The starting design is a 63-residue minibinder with three helices, and its target is a peptidase M23 from Microbacteriaceae, possibly a single domain of that protein.

Starting design: MSERDRRLFELVMEEYRRRGGDPDDPDPALLAEIAADVARRLGVSLPAIAEIVNKRFDELARQ

Target: MMSASLRSFAVLAALLLAAPEPLADLGWVWPVEHVQVVRPYEAPAHAYGPGHRGLDLSSGEVVRSPADGHVAFAGEVAGRPVVTIDHGGGLVTTLEPVASDLAVGDAVARGAPVGRLTAGGHTAPRTLHFGVRLDGEYVNPLRLLGGVPRAVLLPCC

The binder's second helix lies across the target's strands, meeting nonpolar Val77 and Val82 as well as polar Thr94 and Arg133. Its first helix reaches the target's loop residues Tyr48 and Arg53, and its third rests on target Phe73. All structures and binding effects described here are computed, not measured.

## Mutant 1

Problem: Is the R18M, L31I mutant predicted to bind more tightly than the running best, the starting design?

Solution: No, far less tightly. In the starting design, Arg18 of helix 1 lies against target Tyr48, and Leu31 of helix 2 against target Val77. The mutant cannot be placed reliably, so its contacts are unknown and neither substitution can be singled out.

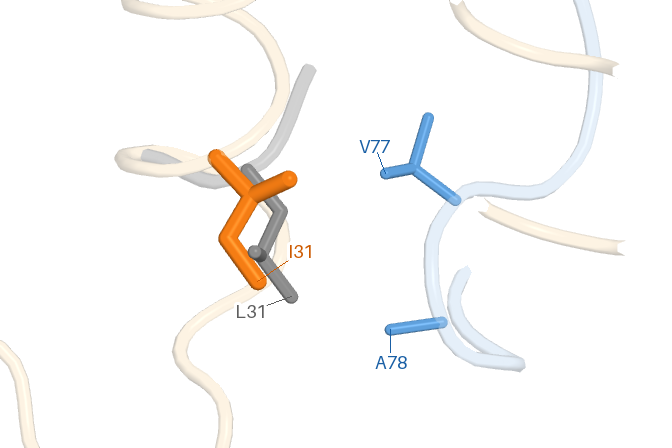
L31I beside target Val77 and Ala78, with the old side chain gray, the new one orange and target residues blue. In every panel, a dashed line is a polar contact in that particular model; a bond that most other predictions lack is treated as absent in the text.

## Mutant 2

Problem: Is R19M expected to tighten or loosen binding?

Solution: It is expected to loosen it greatly. Binder Arg19, in helix 1, makes a backbone hydrogen bond to target Arg53 but sits near the like charge of target Arg133. Methionine keeps the bond, removes that charge and touches target Arg53 and Tyr138, while binder Leu30 loses contact with Arg53. These mostly favorable-looking changes do not explain the large drop.

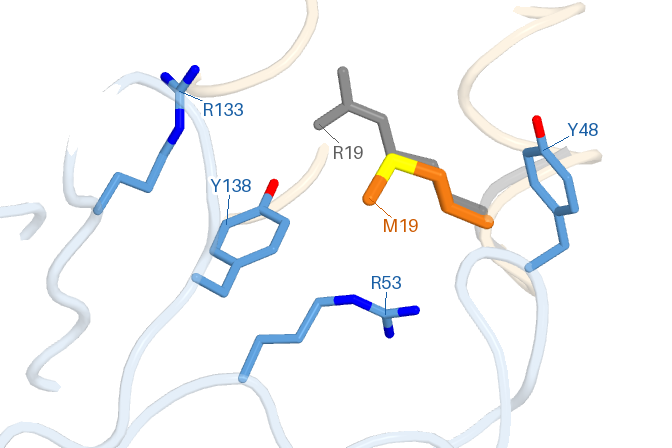
R19M with target Tyr48, Arg53, Arg133 and Tyr138.

## Mutant 3

Problem: Explain whether the P28M, L46E mutant gains or loses predicted affinity.

Solution: It loses a great deal. Binder Pro28 nestles against target Val77, Arg80 and Glu96 at the start of helix 2, and Leu46 in helix 3 meets target Phe73. No dependable binding arrangement emerges for the mutant. Losing proline's rigidity or putting a charge against an aromatic ring could each be responsible.

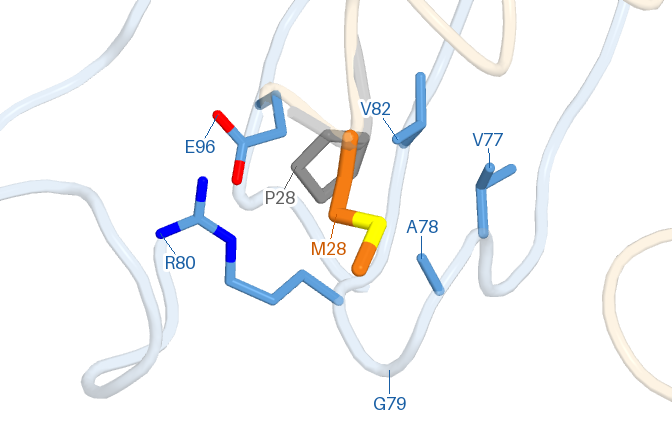
P28M, laid onto the earlier design's pose, near target Val77, Arg80, Val82 and Glu96.

## Mutant 4

Problem: Does R18L cost anything in modelled binding?

Solution: Yes, the modelled loss is large, and the mutant's position on the target is uncertain. Binder Arg18 originally lies against target Tyr48. Arginine's long chain and flat, charged tip suit an aromatic ring, and neither leucine nor the earlier methionine offers that combination.

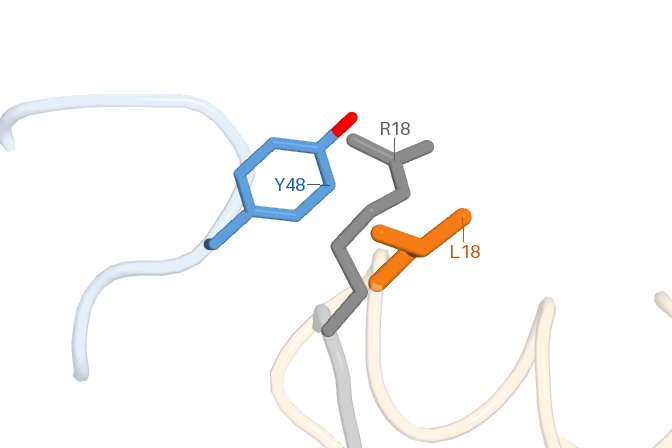
R18L beside target Tyr48.

## Mutant 5

Problem: Is the P28Q mutant predicted to bind more tightly than the running best?

Solution: No, much less tightly, and it has no trustworthy placement. Binder Pro28 therefore seems important in its own right. Its compact ring probably both starts helix 2 and fits against target Val77, Arg80 and Glu96 in a way that flexible glutamine or methionine cannot.

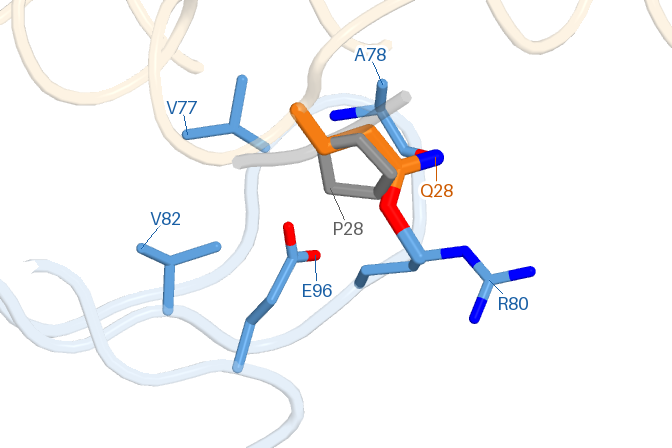
P28Q near target Val77, Arg80, Val82 and Glu96.

## Mutant 6

Problem: Does E33D make computed binding tighter or looser?

Solution: Tighter. Binder Glu33, in helix 2, hydrogen-bonds to target Thr94 and Tyr138 and has a backbone hydrogen bond to target Arg133. Aspartate keeps all of these, though it no longer presses against Thr94. Binder Ala29 gains contact with target His129, while Leu31 loses target Val77. The shorter acid may hold the same polar partners with less flexibility to give up. This mutant becomes the running best.

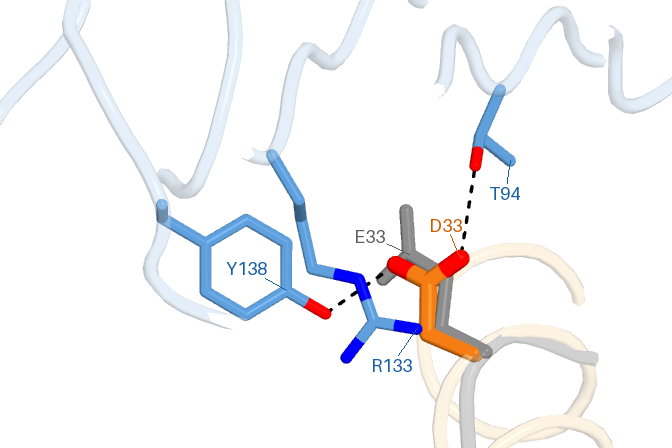
E33D among target Thr94, Arg133 and Tyr138.

## Mutant 7

Problem: Explain whether the A29I, A50Y mutant gains or loses predicted affinity.

Solution: It loses heavily. In helix 2, binder Ala29 touches target His129, and isoleucine also reaches Thr94 and Glu96. In helix 3, Ala50 touches target Phe73, and tyrosine also reaches Val77. Binder Asp33 even gains a salt bridge to target Arg133. The added contacts do not account for the loss, though either larger side chain may crowd the interface.

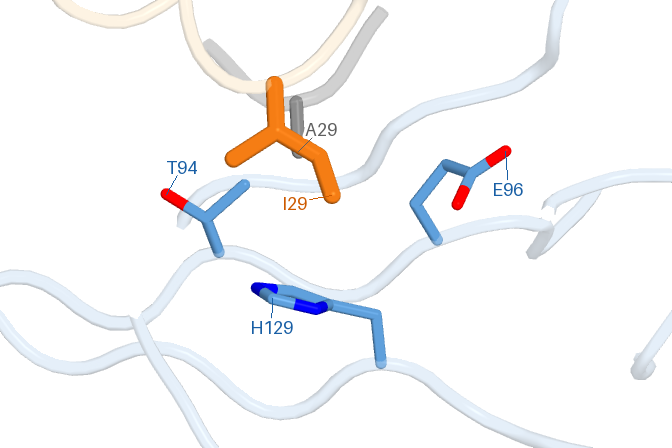
A29I with target Thr94, Glu96 and His129.

## Mutant 8

Problem: Is there an expected binding cost to A29K with F57Y?

Solution: Yes, a steep one is expected. Binder Lys29 touches target His129 as alanine does, and Tyr57 in helix 3 meets target Ala78 as phenylalanine does, but binder Pro28 loses target Glu96. Both mutants that enlarge position 29 fare badly, which hints at limited room, although each carries a second substitution.

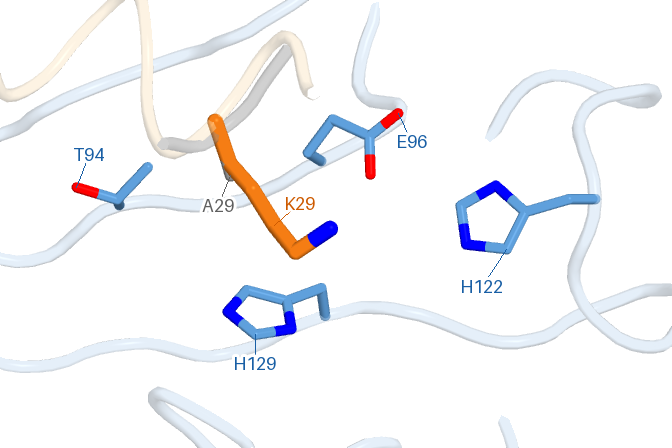
A29K near target Thr94, Glu96, His122 and His129.

## Mutant 9

Problem: Is the R19F, L31Y mutant predicted to bind more tightly than the running best?

Solution: No, far more weakly. Binder Phe19 keeps the backbone hydrogen bond to target Arg53, and Tyr31, like leucine, only grazes target Val77 and Ala78. Binder Ala32 gains Val77, but Pro26 loses Ala78 and Pro28 loses Val77. One or both new rings may unsettle the proline-bearing turn into helix 2.

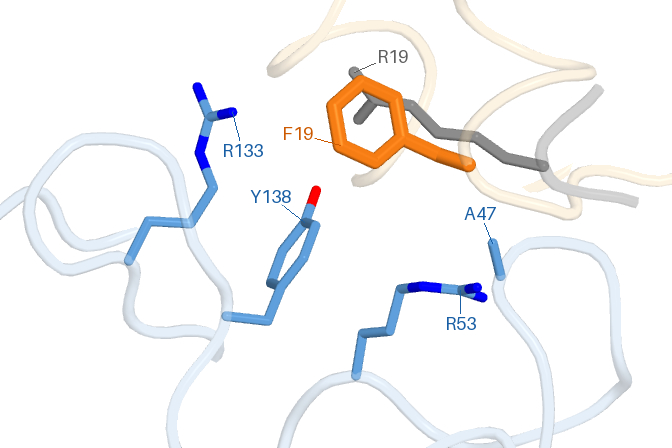
R19F with target Ala47, Arg53, Arg133 and Tyr138.

## Mutant 10

Problem: Is R19M together with A32I expected to tighten or loosen binding?

Solution: It is expected to tighten it. Binder Met19 keeps the backbone hydrogen bond to target Arg53, lies against that residue and removes the positive charge near target Arg133. In helix 2, Ile32 trades alanine's contact with target Val82 for Phe73, Val77 and Thr84, and binder Leu31 regains Val77.

Filling this largely nonpolar patch is a plausible source of the gain, since R19M alone fares badly. That earlier mutant has Glu33, however, and A32I is never tested alone, so the credit stays with the pair. Both join E33D in the running best.

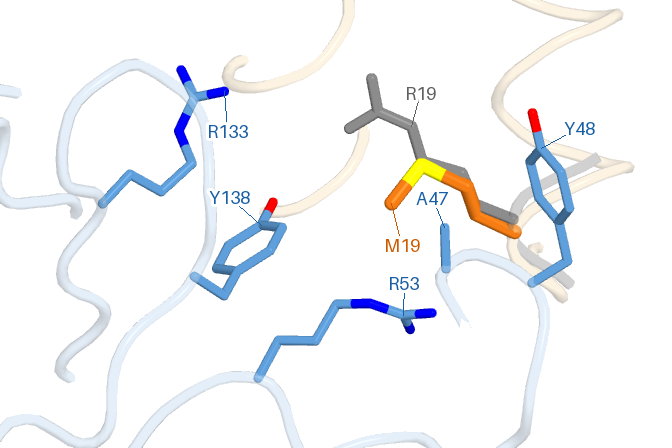
R19M near target Tyr48, Arg53, Arg133 and Tyr138.

## Mutant 11

Problem: Explain whether the R41E, E51A mutant gains or loses predicted affinity.

Solution: Neither; predicted affinity is about the same. Binder positions 41 in helix 2 and 51 in helix 3 make no lasting contact with the target before or after, which probably explains the tolerance. The running best stands.

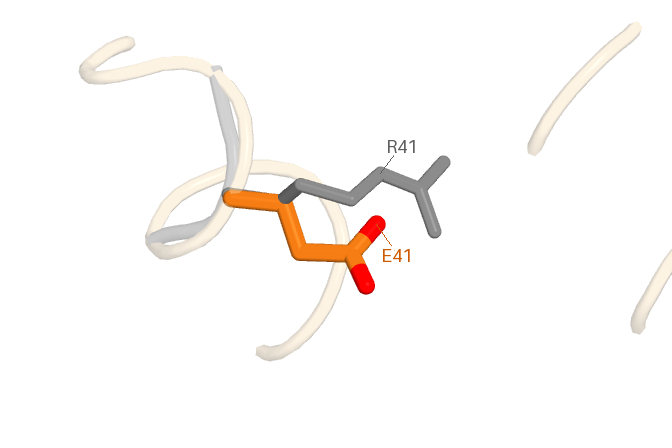
R41E, with no target residue close enough to draw.

## Mutant 12

Problem: Does E14R cost anything in computed binding?

Solution: No, computed binding holds, without a clear gain. Neither glutamate nor arginine at this helix 1 position engages the target steadily, so the charge reversal seems to matter little and is not carried forward.

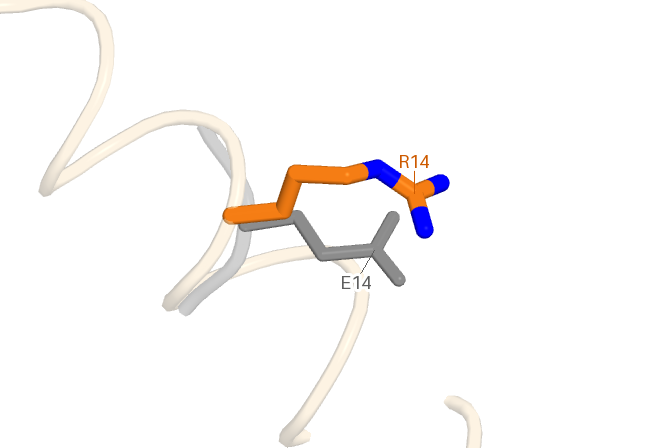
E14R, with no target residue near enough to show.

## Mutant 13

Problem: Is the P47I mutant predicted to bind more tightly than the running best?

Solution: No, about as tightly. Binder Pro47, in helix 3, only brushes target Phe73 and Val104, whereas isoleucine settles against Val104. This peripheral nonpolar contact apparently adds little, and the running best keeps proline.

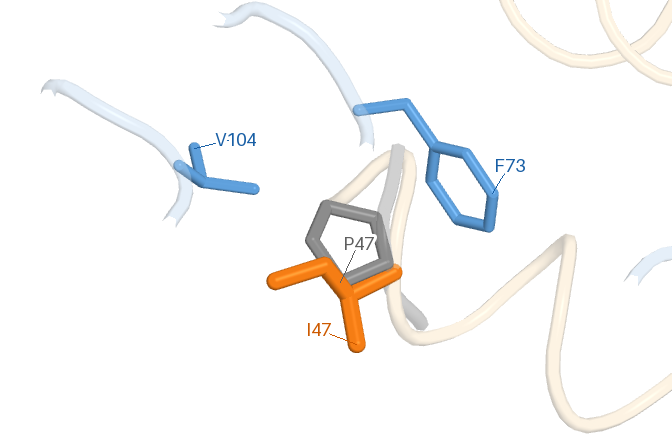
P47I beside target Phe73 and Val104.

## Mutant 14

Problem: Does M19Q tighten or loosen modelled binding?

Solution: Neither; it is modelled to bind about as well. Binder Gln19 gives up methionine's packing against target Arg53 but keeps the backbone hydrogen bond. That packing thus seems dispensable in this design, although the running best retains Met19.

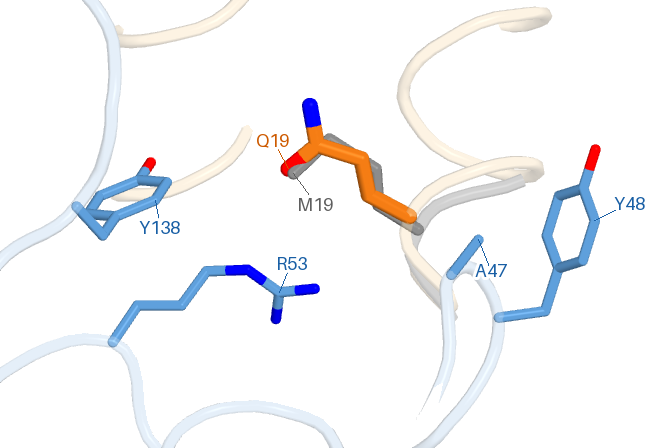
M19Q with target Ala47, Tyr48, Arg53 and Tyr138.

## Mutant 15

Problem: Explain whether I32F gains or loses predicted affinity.

Solution: It loses substantially. Binder Phe32 keeps isoleucine's contacts with target Phe73, Val77 and Thr84 and adds Val82, but neighboring Leu31 comes away from Val77. The rigid ring is probably too bulky for this patch and may prop helix 2 out of place.

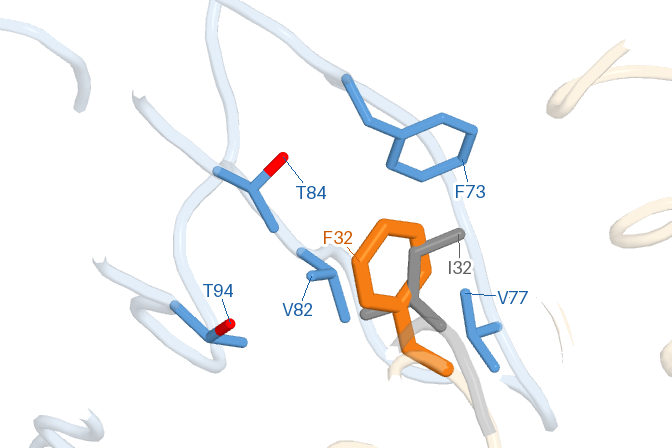
I32F among target Phe73, Val77, Val82, Thr84 and Thr94.

## Mutant 16

Problem: Is D27G with D33E expected to cost binding?

Solution: Yes, a loss is expected. Binder Asp27, in the loop before helix 2, skims target Arg80, and glycine makes no steady contact. Glu33 still hydrogen-bonds to target Thr94 and Tyr138 but lacks the salt bridge and backbone hydrogen bond that Asp33 makes with target Arg133 in the running best. Binder Glu15 gains a hydrogen bond and packing with target Tyr48. The result fits the earlier preference for aspartate, though a more flexible loop may contribute.

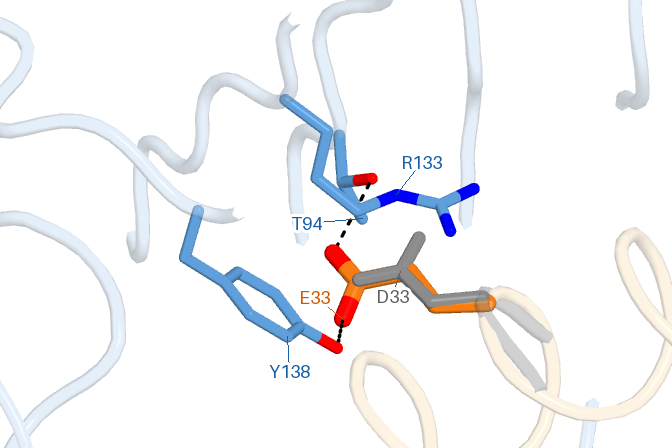
D33E with target Thr94, Arg133 and Tyr138.

## Mutant 17

Problem: Is the M19E, P26M mutant predicted to bind more tightly than the running best?

Solution: No, less tightly. Binder Glu19 keeps the backbone hydrogen bond to target Arg53 but loses the packing, as the tolerated glutamine does. Met26 preserves the loop proline's contact with target Ala78 and backbone hydrogen bond to target Arg80. Binder Pro47 gains target Val104, while Phe57 loses Ala78. Either the new charge or a less rigid loop could explain the drop.

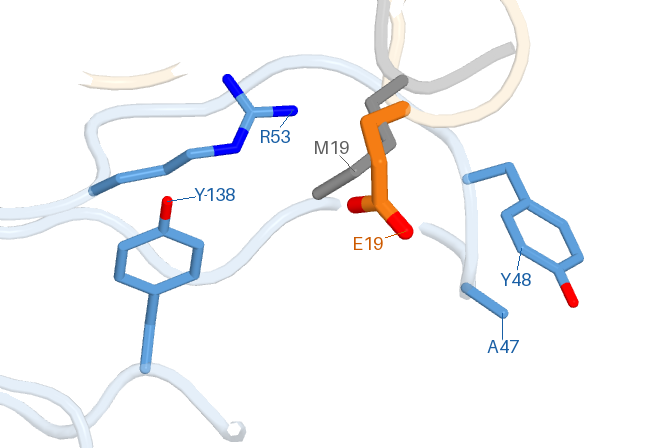
M19E near target Ala47, Tyr48, Arg53 and Tyr138.

## What the target wants

The best design overall is mutant 10, carrying R19M, A32I and E33D. It is predicted to bind far better than the starting design, and its interface is modelled with confidence.

Final design: MSERDRRLFELVMEEYRRMGGDPDDPDPALLIDIAADVARRLGVSLPAIAEIVNKRFDELARQ

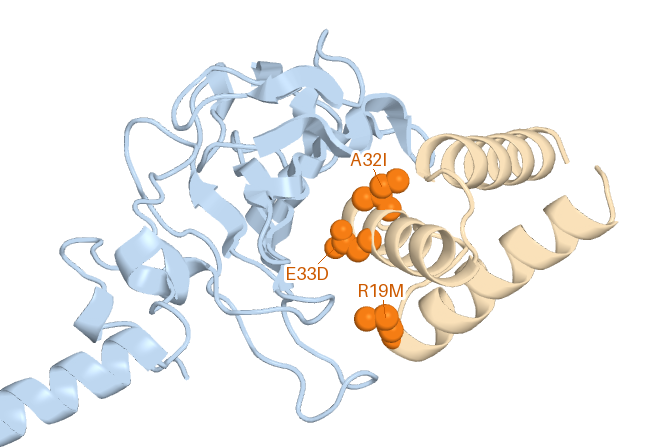
The whole final complex, with the target pale blue, the binder pale orange and side chains that differ from the start as orange spheres.

The predictions favor an interface centered on helix 2. Binder position 32 suits a medium-sized, branched nonpolar side chain against target Phe73, Val77 and Thr84. Position 33 suits the short acid aspartate among target Thr94, Arg133 and Tyr138, with binder Asp37 also pairing with Arg133.

Around this center, the predictions favor keeping Pro28 against target Val77, Arg80 and Glu96, and Arg18 against target Tyr48. Position 19 bonds to target Arg53 through the backbone and accepts methionine or glutamine once Ile32 and Asp33 are present. Binder Pro26, Ala29, Leu31, Leu46, Ala50 and Phe57 are worth keeping too, though they are only ever changed alongside another residue. Positions 14, 41, 47 and 51 tolerate the substitutions tried.

The predictions argue against an aromatic ring at 32, the replacement of Arg18 or Pro28 and, less certainly, added bulk at 29. On this target, touching more residues does not by itself improve predicted binding.